Reading an antibody interface with RanBD1

The starting design is an antibody Fv set against strands and loops of the RanBD1 domain of bovine Ran-specific GTPase-activating protein. All structures and binding changes here are computational predictions, not observations.

Target: QFEPIVSLPEQEIKTLEEDEEELFKMRAKLFRFASENDLPEWKERGTGDVKLLKHKEKGTIRLLMRRDKTLKICANHYITPMMELKPNAGSDRAWVWNTHADFADECPKQELLAIRFLNAENAQKFKTKFEECRKEIEE

Starting design: VH: QVQLQESGPGLVKPSQTLSLTCSFSGFSLSTSGNAVGWIRQPSGKGLEWLAHIFWDDDKLYNPSLKSRLTISKDTSKNQVSLKITSVTAADTAVYFCARTEGYSGYMESWGQGTLVTVSS VL: DIQMTQSTSSLSASVGDRVTITCRASQSINGFLNWYQQKPGKAVKLLIYWASRLYSGVPSRFSGSGSGTDYTLTISSLQQEDFATYFCQQGSIDSYTFGQGTKLEIK

Predicted complex (target, then binder):
């Protein structure tokens, strides 16, 4: 094993995820509720993998989502005991929830988010794991 | 100025696949914020939404018809296609295509519609 | 799936009347409710979007209201050109649903 060992460590990009265990990963589309100038609407926020990540030392669990091409963060917040996933009106494959502080942007923001999966089975897998994480944080 | 025009076979035999094309101008499905959908109306009846396709190739389908529907786009030709498999007389209708701004949920520009009759 | 119900299929009124057409959703749709007008031989027209927003070029005698599950379209002073069929439609991020339509006829 020649040159790749040296190149591999130097090419590693620190994502802050190296100290976390990936509990869940699945492809989804994220929407953010916007009410700018009293014009309520769902705006597309990003498409990519949503992850539930548990910190190896602290035990905190966060939801992290990055856009496919750019890898820019479009959702980043801790799972809290107060969070509740509700069905998006009439959908069996979309969930809606509030977050007190999402860190996808520079400053934390209170957001109303919706996430839509490929199908109902995937949405249910996400809900199951999300609820497991929420109960774990509750203790 | 946004314009949409539907084209289809006019007459289709039962059990065949119905293919429809929406040709449009005044916007592009390669540009974010554009979507095109299909709606149908049997004679003397109401409107029934079928499917939508978005600029990022996201797709929505009427859940009761999803297994029979395929929507696709050809952005270089400004066209959207809808296929409906295994047609029956219940698929006889006027078929419309329409533009939606992003994920707004409304359809602000509609074509004139094209009649498709399913008959042996 | 969300069901949209327009309980009145046909409504008769005279020019000058105030007309109200109702639409009910089987569950809350948070104001994502649109109204359309259809006349024979003419393109379908969007009138009202997001419950109460008047679409560009639509006469101000048309207005929309409602929230949750119950929505209305109002024509404040009916004109000759207003008899048509009116449809409500919900527009969620996953699916769209039309009501059955209400045909407005002149007495």
């Amino acid at each position: 094993q020649f040159e790749p060992i040296v190149s591999l460590p130097e090419q590693e990009i620190k994502t802050l995820e190296e100290d976390e265990e990936e509990l869940f990963k699945m492809r989804a589309k994220l929407f953010r509720f916007a009410s700018e100038n009293d014009l309520p609407e769902w705006k597309e926020r990003g498409t990519g993998d949503v992850k539930l990540l548990k910190h190896k030392e602290k035990g905190t669990i966060r939801l992290l989502m990055r856009r496919d091409k750019t890898l820019k963060i479009c959702a980043n917040h801790y799972i809290t005991p107060m969070m509740e996933l509700k069905p998006n009106a009439g959908s069996d494959r979309a969930w809606v929830w509030n977050t007190h502080a999402d860190f996808a942007d520079e400053c934390p923001k209170q957001e109303l988010l919706a996430i839509r999966f490929l199908n109902a089975e995937n949405a249910q897998k996400f809900k199951t794991k999300f609820e497991e994480c929420r109960k774990e944080i509750e203790e | 100025q946004v314009q949409l025009q539907e084209s289809g076979p006019g007459l289709v035999k039962p059990s065949q696949t119905l293919s429809l094309t929406c040709s449009f101008s005044g916007f592009s499905l390669s540009t974010s914020g554009n979507a095109v959908g299909w709606i149908r109306q049997p004679s003397g009846k109401g409107l029934e939404w079928l499917a939508h396709i978005f600029w990022d190739d996201d797709k929505l389908y009427n859940p009761s018809l999803k297994s029979r529907l395929t929507i696709s786009k050809d952005t270089s030709k400004n066209q959207v296609s809808l296929k409906i498999t295994s047609v029956t007389a219940a698929d006889t209708a006027v078929y419309f295509c329409a533009r939606t701004e992003g994920y707004s949920g409304y359809m602000e520009s509609w074509g004139q519609g094209t009649l498709v009759t399913v008959s042996s | 799936d969300i069901q949209m119900t327009q309980s009145t299929s046909s409504l008769s009124a005279s020019v000058g009347d105030r007309v109200t057409i109702t639409c009910r959703a089987s569950q809350s749709i948070n104001g994502f409710l649109n109204w359309y007008q259809q006349k024979p031989g003419k393109a379908v027209k969007l009138l009202i979007y997001w419950a109460s927003r008047l679409y560009s070029g639509v006469p101000s005698r048309f207005s929309g209201s409602g929230s949750g599950t119950d929505y209305t379209l109002t024509i404040s002073s009916l004109q000759q050109e207003d008899f048509a069929t009116y449809f409500c439609q919900q527009g969620s991020i996953d699916s769209y649903t039309f009501g059955q339509g209400t045909k407005l006829e002149i007495k």

Numbering is sequential along each chain. Binder residues are marked VH or VL, and all others are the target's. VH D56 and VH D58 form salt bridges with target K29 and R116, respectively. VH Y103, VL F32 and VL I93 cover the aromatic strand residues F31, F33 and W42, while VL Q27 and VL D94 meet the loop from N88 to R93. Each candidate is built on, and compared with, the best design so far, called the template.

Problem: Rank VL Q27→W against the template: which binds more strongly?

Solution: The candidate is predicted to be stronger and becomes the template. In CDR-L1, glutamine touches target A89 and hydrogen-bonds to the G90 backbone. Tryptophan gives up that bond but lies across P87, A89 and G90, and VH L60 gains contact with R116. A broad ring plausibly suits this stretch of small residues.

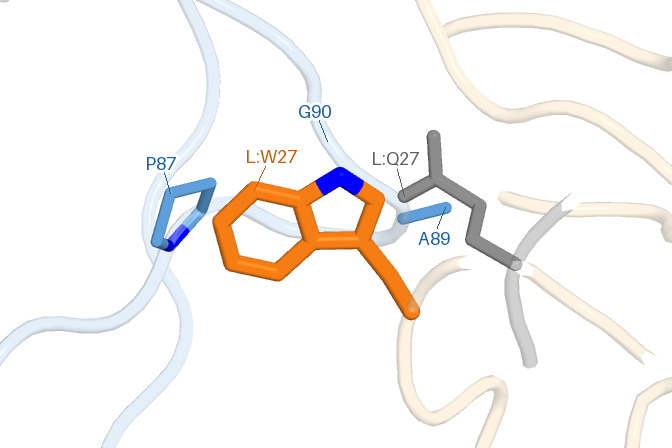
VL Q27→W beside target P87, A89 and G90, with the old side chain gray, the new one orange and target residues blue. Only one of the repeated predictions is pictured each time, with dashes for its possible hydrogen bonds; the text goes by what most predictions agree on, which may be fewer bonds.

Problem: How would VL I93→L change engagement with the target?

Solution: Modelled engagement is about the same, so the template stays. Both isomers rest against target F31 and W42 from CDR-L3 and keep a backbone hydrogen bond to R116. Some contacts shift elsewhere, but either hydrophobic shape seems to fit.

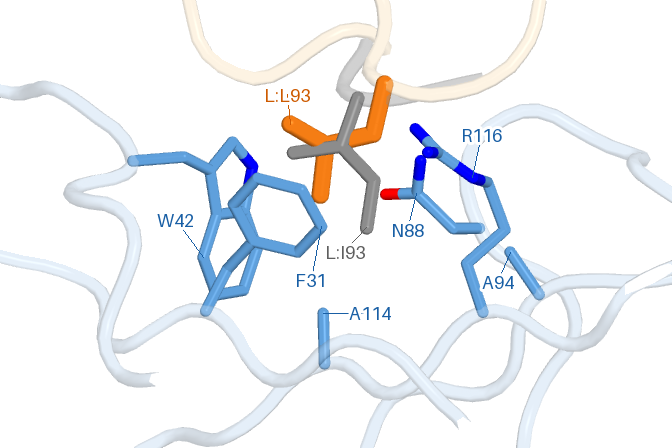
VL I93→L near target F31, W42 and R116.

Problem: Would binding be better or worse after VL W27→Q, VL F32→W and VL I93→L?

Solution: Worse, by prediction, and the template stays. Glutamine regains its bond to target G90 but loses P87. The new CDR-L1 tryptophan keeps E41 and W42 but loses phenylalanine's contacts with F33 and P40. Leucine preserves isoleucine's contacts, while VH L60 and VL D94 slip off R116. Thinner packing may explain the decline, though no single mutation can be blamed.

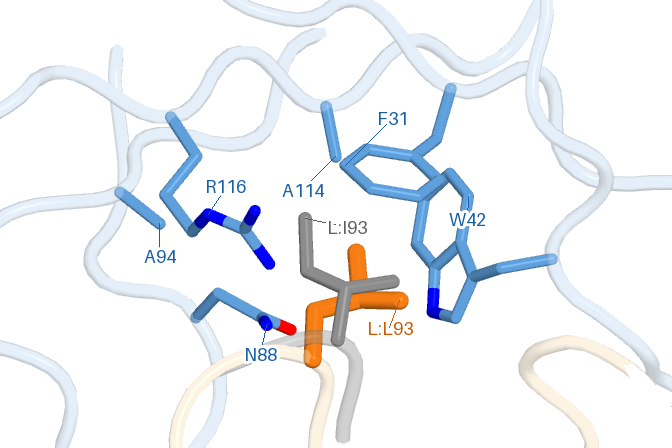
VL I93→L, one of this candidate's mutations, near target F31, W42 and R116.

Problem: Is the candidate with only VL F32→W worse at binding than the template?

Solution: No, it is computed to be equivalent, and is not kept. Tryptophan retains target E41 and W42 and trades packing against F33 and P40 for a hydrogen bond to the P40 backbone. VL N30 picks up F33, while VL D94 loses some packing, so gains and losses may cancel.

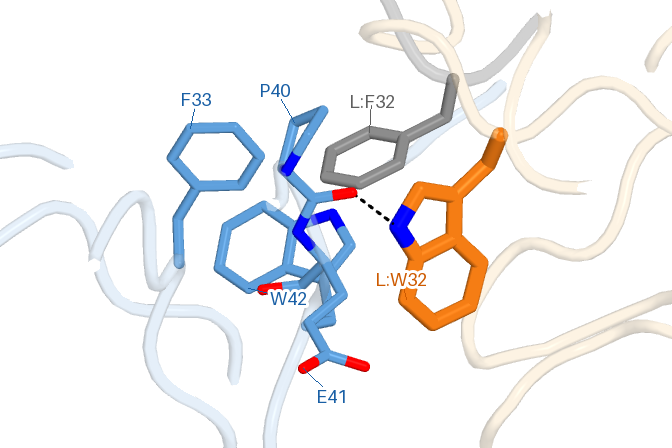
VL F32→W beside target F33, P40, E41 and W42.

Problem: Does VH E101→R make the antibody bind better?

Solution: Yes, predicted binding goes up, and this becomes the template. Neither residue at this CDR-H3 position holds a lasting target contact, and VL D94 loses its contact with R116, so contacts do not explain the gain. The charge reversal might suit the target's acidic D38 and E41 at a distance.

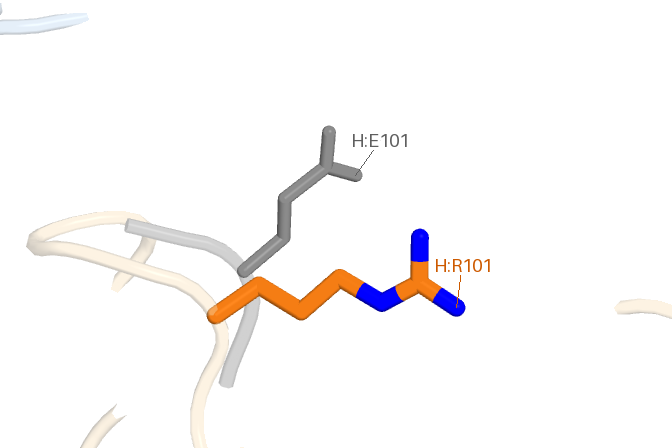
VH E101→R, with no target residue close enough to draw.

Problem: How would VL I29→G and VL W50→K change the interaction?

Solution: They are expected to leave it much the same, and neither is kept. Glycine removes a faint CDR-L1 contact with target A89. In CDR-L2, tryptophan's contact with E41 gives way to lysine lying against L39 and hydrogen-bonding to the P40 backbone. This target loop seems to accept different partners.

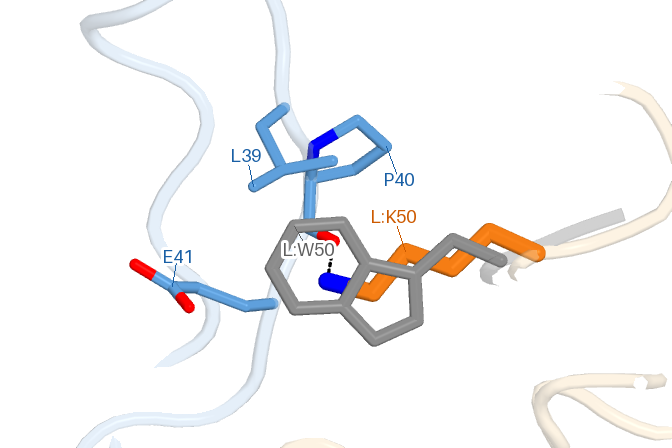
VL W50→K beside target L39, P40 and E41.

Problem: Which binds more strongly, the template or a candidate with VL W27→Q and VL F32→W?

Solution: The candidate is predicted to be slightly stronger, and both mutations carry forward. Glutamine only grazes target A89 and G90, where tryptophan covered both and P87. VL W32 this time keeps all of phenylalanine's partners: F33, P40, E41 and W42. The contacts do not clearly explain the small gain. The same pair fared worse with VL L93 and without VH R101, which suggests that context matters.

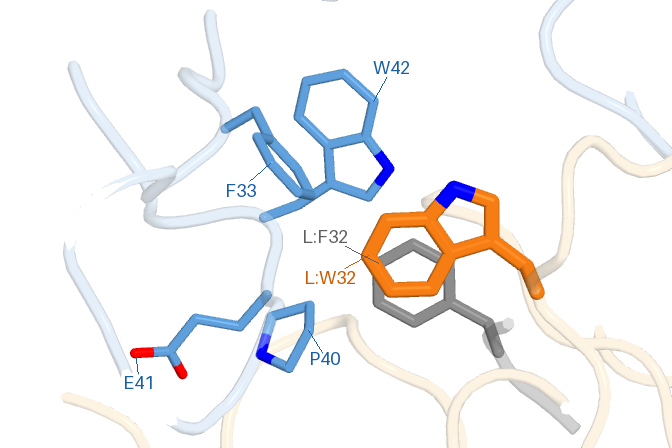
VL F32→W among target F33, P40, E41 and W42.

Problem: How would VH Y106→L, VH E108→Y and VL G31→N change engagement?

Solution: Computed engagement is essentially unchanged, so the template stays. In CDR-H3, leucine only brushes target L39, against which tyrosine rested. The other mutated positions make no stable target contact before or after. VH R101 now reaches L39 and forms a salt bridge with E41, perhaps compensating.

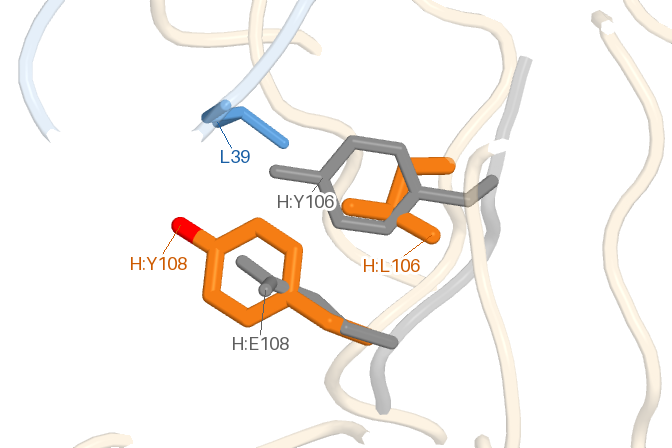
VH Y106→L and VH E108→Y, shown with target L39.

Problem: Would binding be better or worse after VL S95→V?

Solution: Slightly better, the model predicts, and valine joins the template. This CDR-L3 serine has no settled target contact, whereas valine just reaches G90. VH Y103 also gains contact with W42. A little extra packing may account for the modest gain.

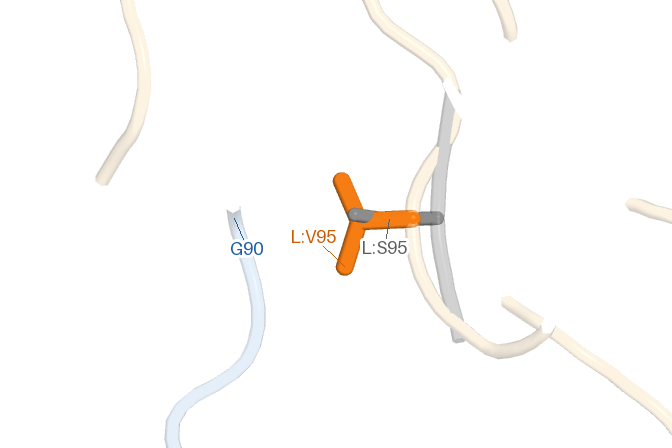
VL S95→V beside target G90.

Problem: Is the VH Y103→E candidate worse at binding than the template?

Solution: Yes, it is predicted to be far worse, and tyrosine stays. Its ring extends from CDR-H3 onto target F31 and W42. With glutamate the antibody cannot be placed reliably, so there are no new contacts to read. A charged carboxylate is probably a poor substitute for a ring against this aromatic surface.

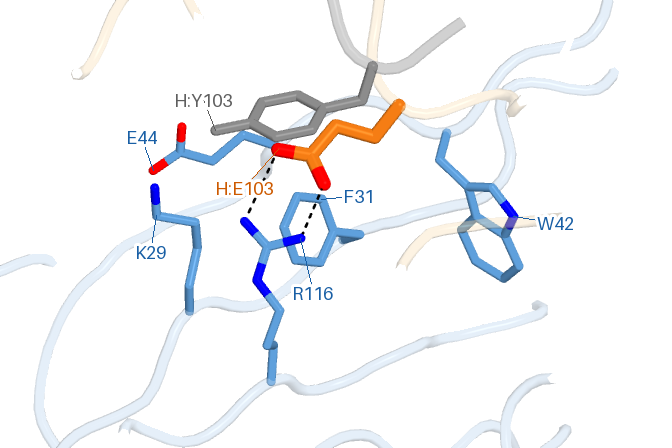
VH Y103→E, shown with target K29, F31, W42, E44 and R116.

Problem: Do VH D56→N, VL I29→V and VL I93→L together improve binding?

Solution: Yes, predicted binding rises, and all three enter the template. In CDR-H2, aspartate pairs with target K29 but sits near the like-charged E44. Asparagine gives up the salt bridge and hydrogen-bonds to E44. Valine loosens contact with A89, and leucine keeps F31, W42 and R116 but loses N88. Elsewhere, VL S92 gains a hydrogen bond to N88 and VH D58 loses contact with K29. Relief of repulsion is a plausible reason, since leucine alone was neutral earlier, but no candidate isolates the asparagine.

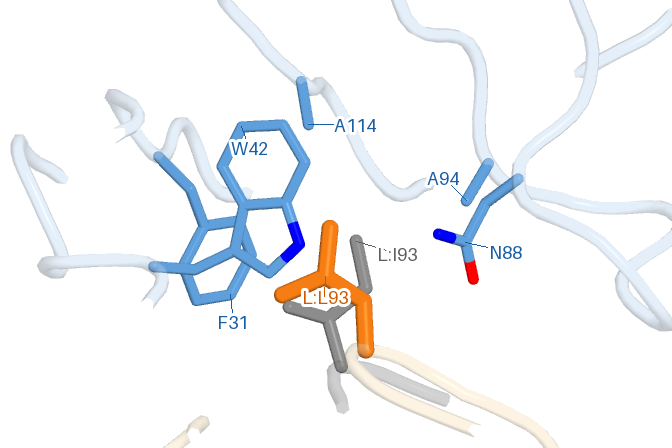
VL I93→L near target F31, W42 and N88.

Problem: How would VH D58→Y change the interaction?

Solution: It is expected to weaken it greatly, so the template stays. This CDR-H2 aspartate forms a salt bridge with target R116, and the tyrosine candidate yields no trustworthy bound structure. Losing the charge pair, adding bulk, or both could be responsible.

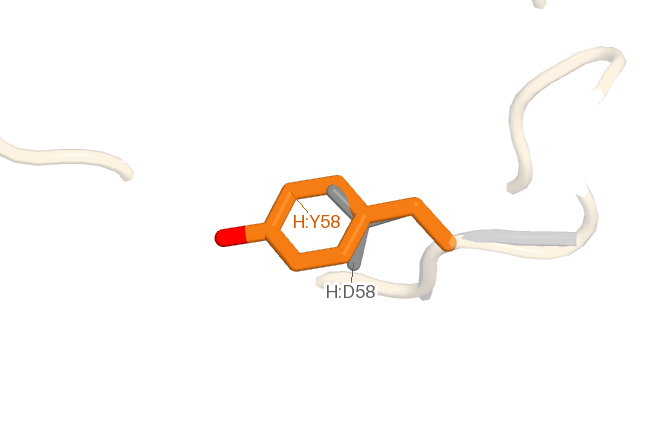
VH D58→Y, with the old binder laid onto the new pose and no target residue close enough to draw.

Problem: Rank VL L93→I against the template: which binds more strongly?

Solution: Neither; they are modelled as equivalent, and leucine stays. Isoleucine keeps target F31, W42 and the backbone bond to R116, and adds N88, while VL W32 loses P40. Again the site seems indifferent to where the side chain branches.

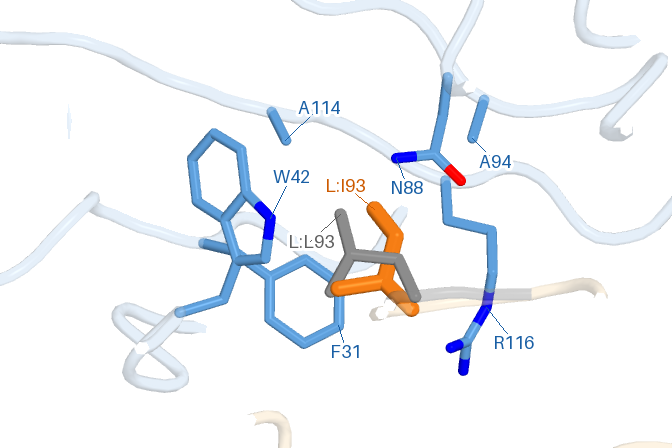
VL L93→I near target F31, W42, N88 and R116.

Problem: How would VL W50→F change engagement?

Solution: Predicted engagement is about the same, and tryptophan stays. Both rings lie against target F33 and P40, so the smaller one appears sufficient. Added contacts elsewhere, including VL Y49 with P40, bring no clear benefit.

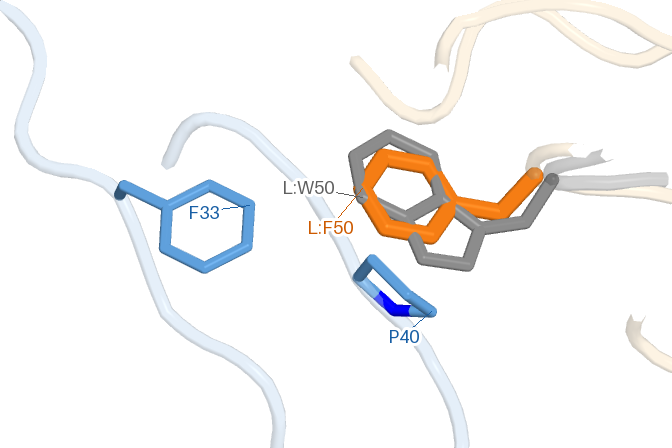
VL W50→F beside target F33 and P40.

The best design carries VH D56→N, VH E101→R, VL F32→W, VL I93→L and VL S95→V. It is predicted to bind far better than the start, with a confidently modelled interface.

Final design: VH: QVQLQESGPGLVKPSQTLSLTCSFSGFSLSTSGNAVGWIRQPSGKGLEWLAHIFWNDDKLYNPSLKSRLTISKDTSKNQVSLKITSVTAADTAVYFCARTRGYSGYMESWGQGTLVTVSS VL: DIQMTQSTSSLSASVGDRVTITCRASQSVNGWLNWYQQKPGKAVKLLIYWASRLYSGVPSRFSGSGSGTDYTLTISSLQQEDFATYFCQQGSLDVYTFGQGTKLEIK

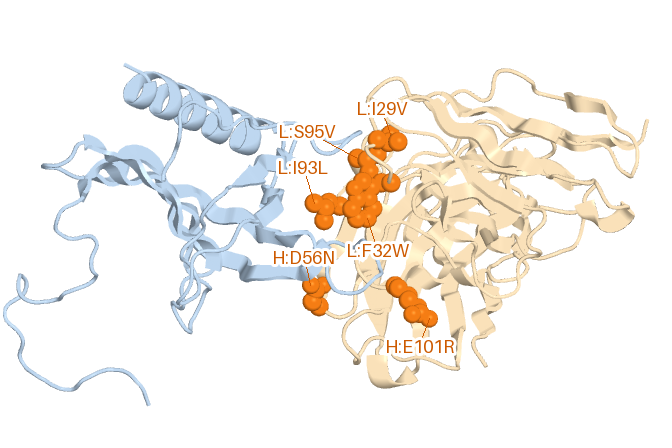
The final complex, with the target pale blue, the binder pale orange and side chains that differ from the start as orange spheres.

For this target, the predictions favor an aromatic ring at VH 103 against F31 and W42, and an aspartate at VH 58 paired with R116. Around these, they favor leucine or isoleucine at VL 93 and either phenylalanine or tryptophan at VL 32 to cover the aromatic strands. VL D94 holds target S91 and R93, though no alternative is tested.

The predictions also prefer arginine to glutamate at VH 101, lean slightly toward valine at VL 95, and may favor a neutral hydrogen-bonding residue at VH 56 beside E44. VL 50 appears tolerant, and the value of tryptophan at VL 27 seems to depend on the other mutations present. The changes to avoid are an acid in place of the VH 103 ring and a bulky neutral residue in place of the VH 58 acid.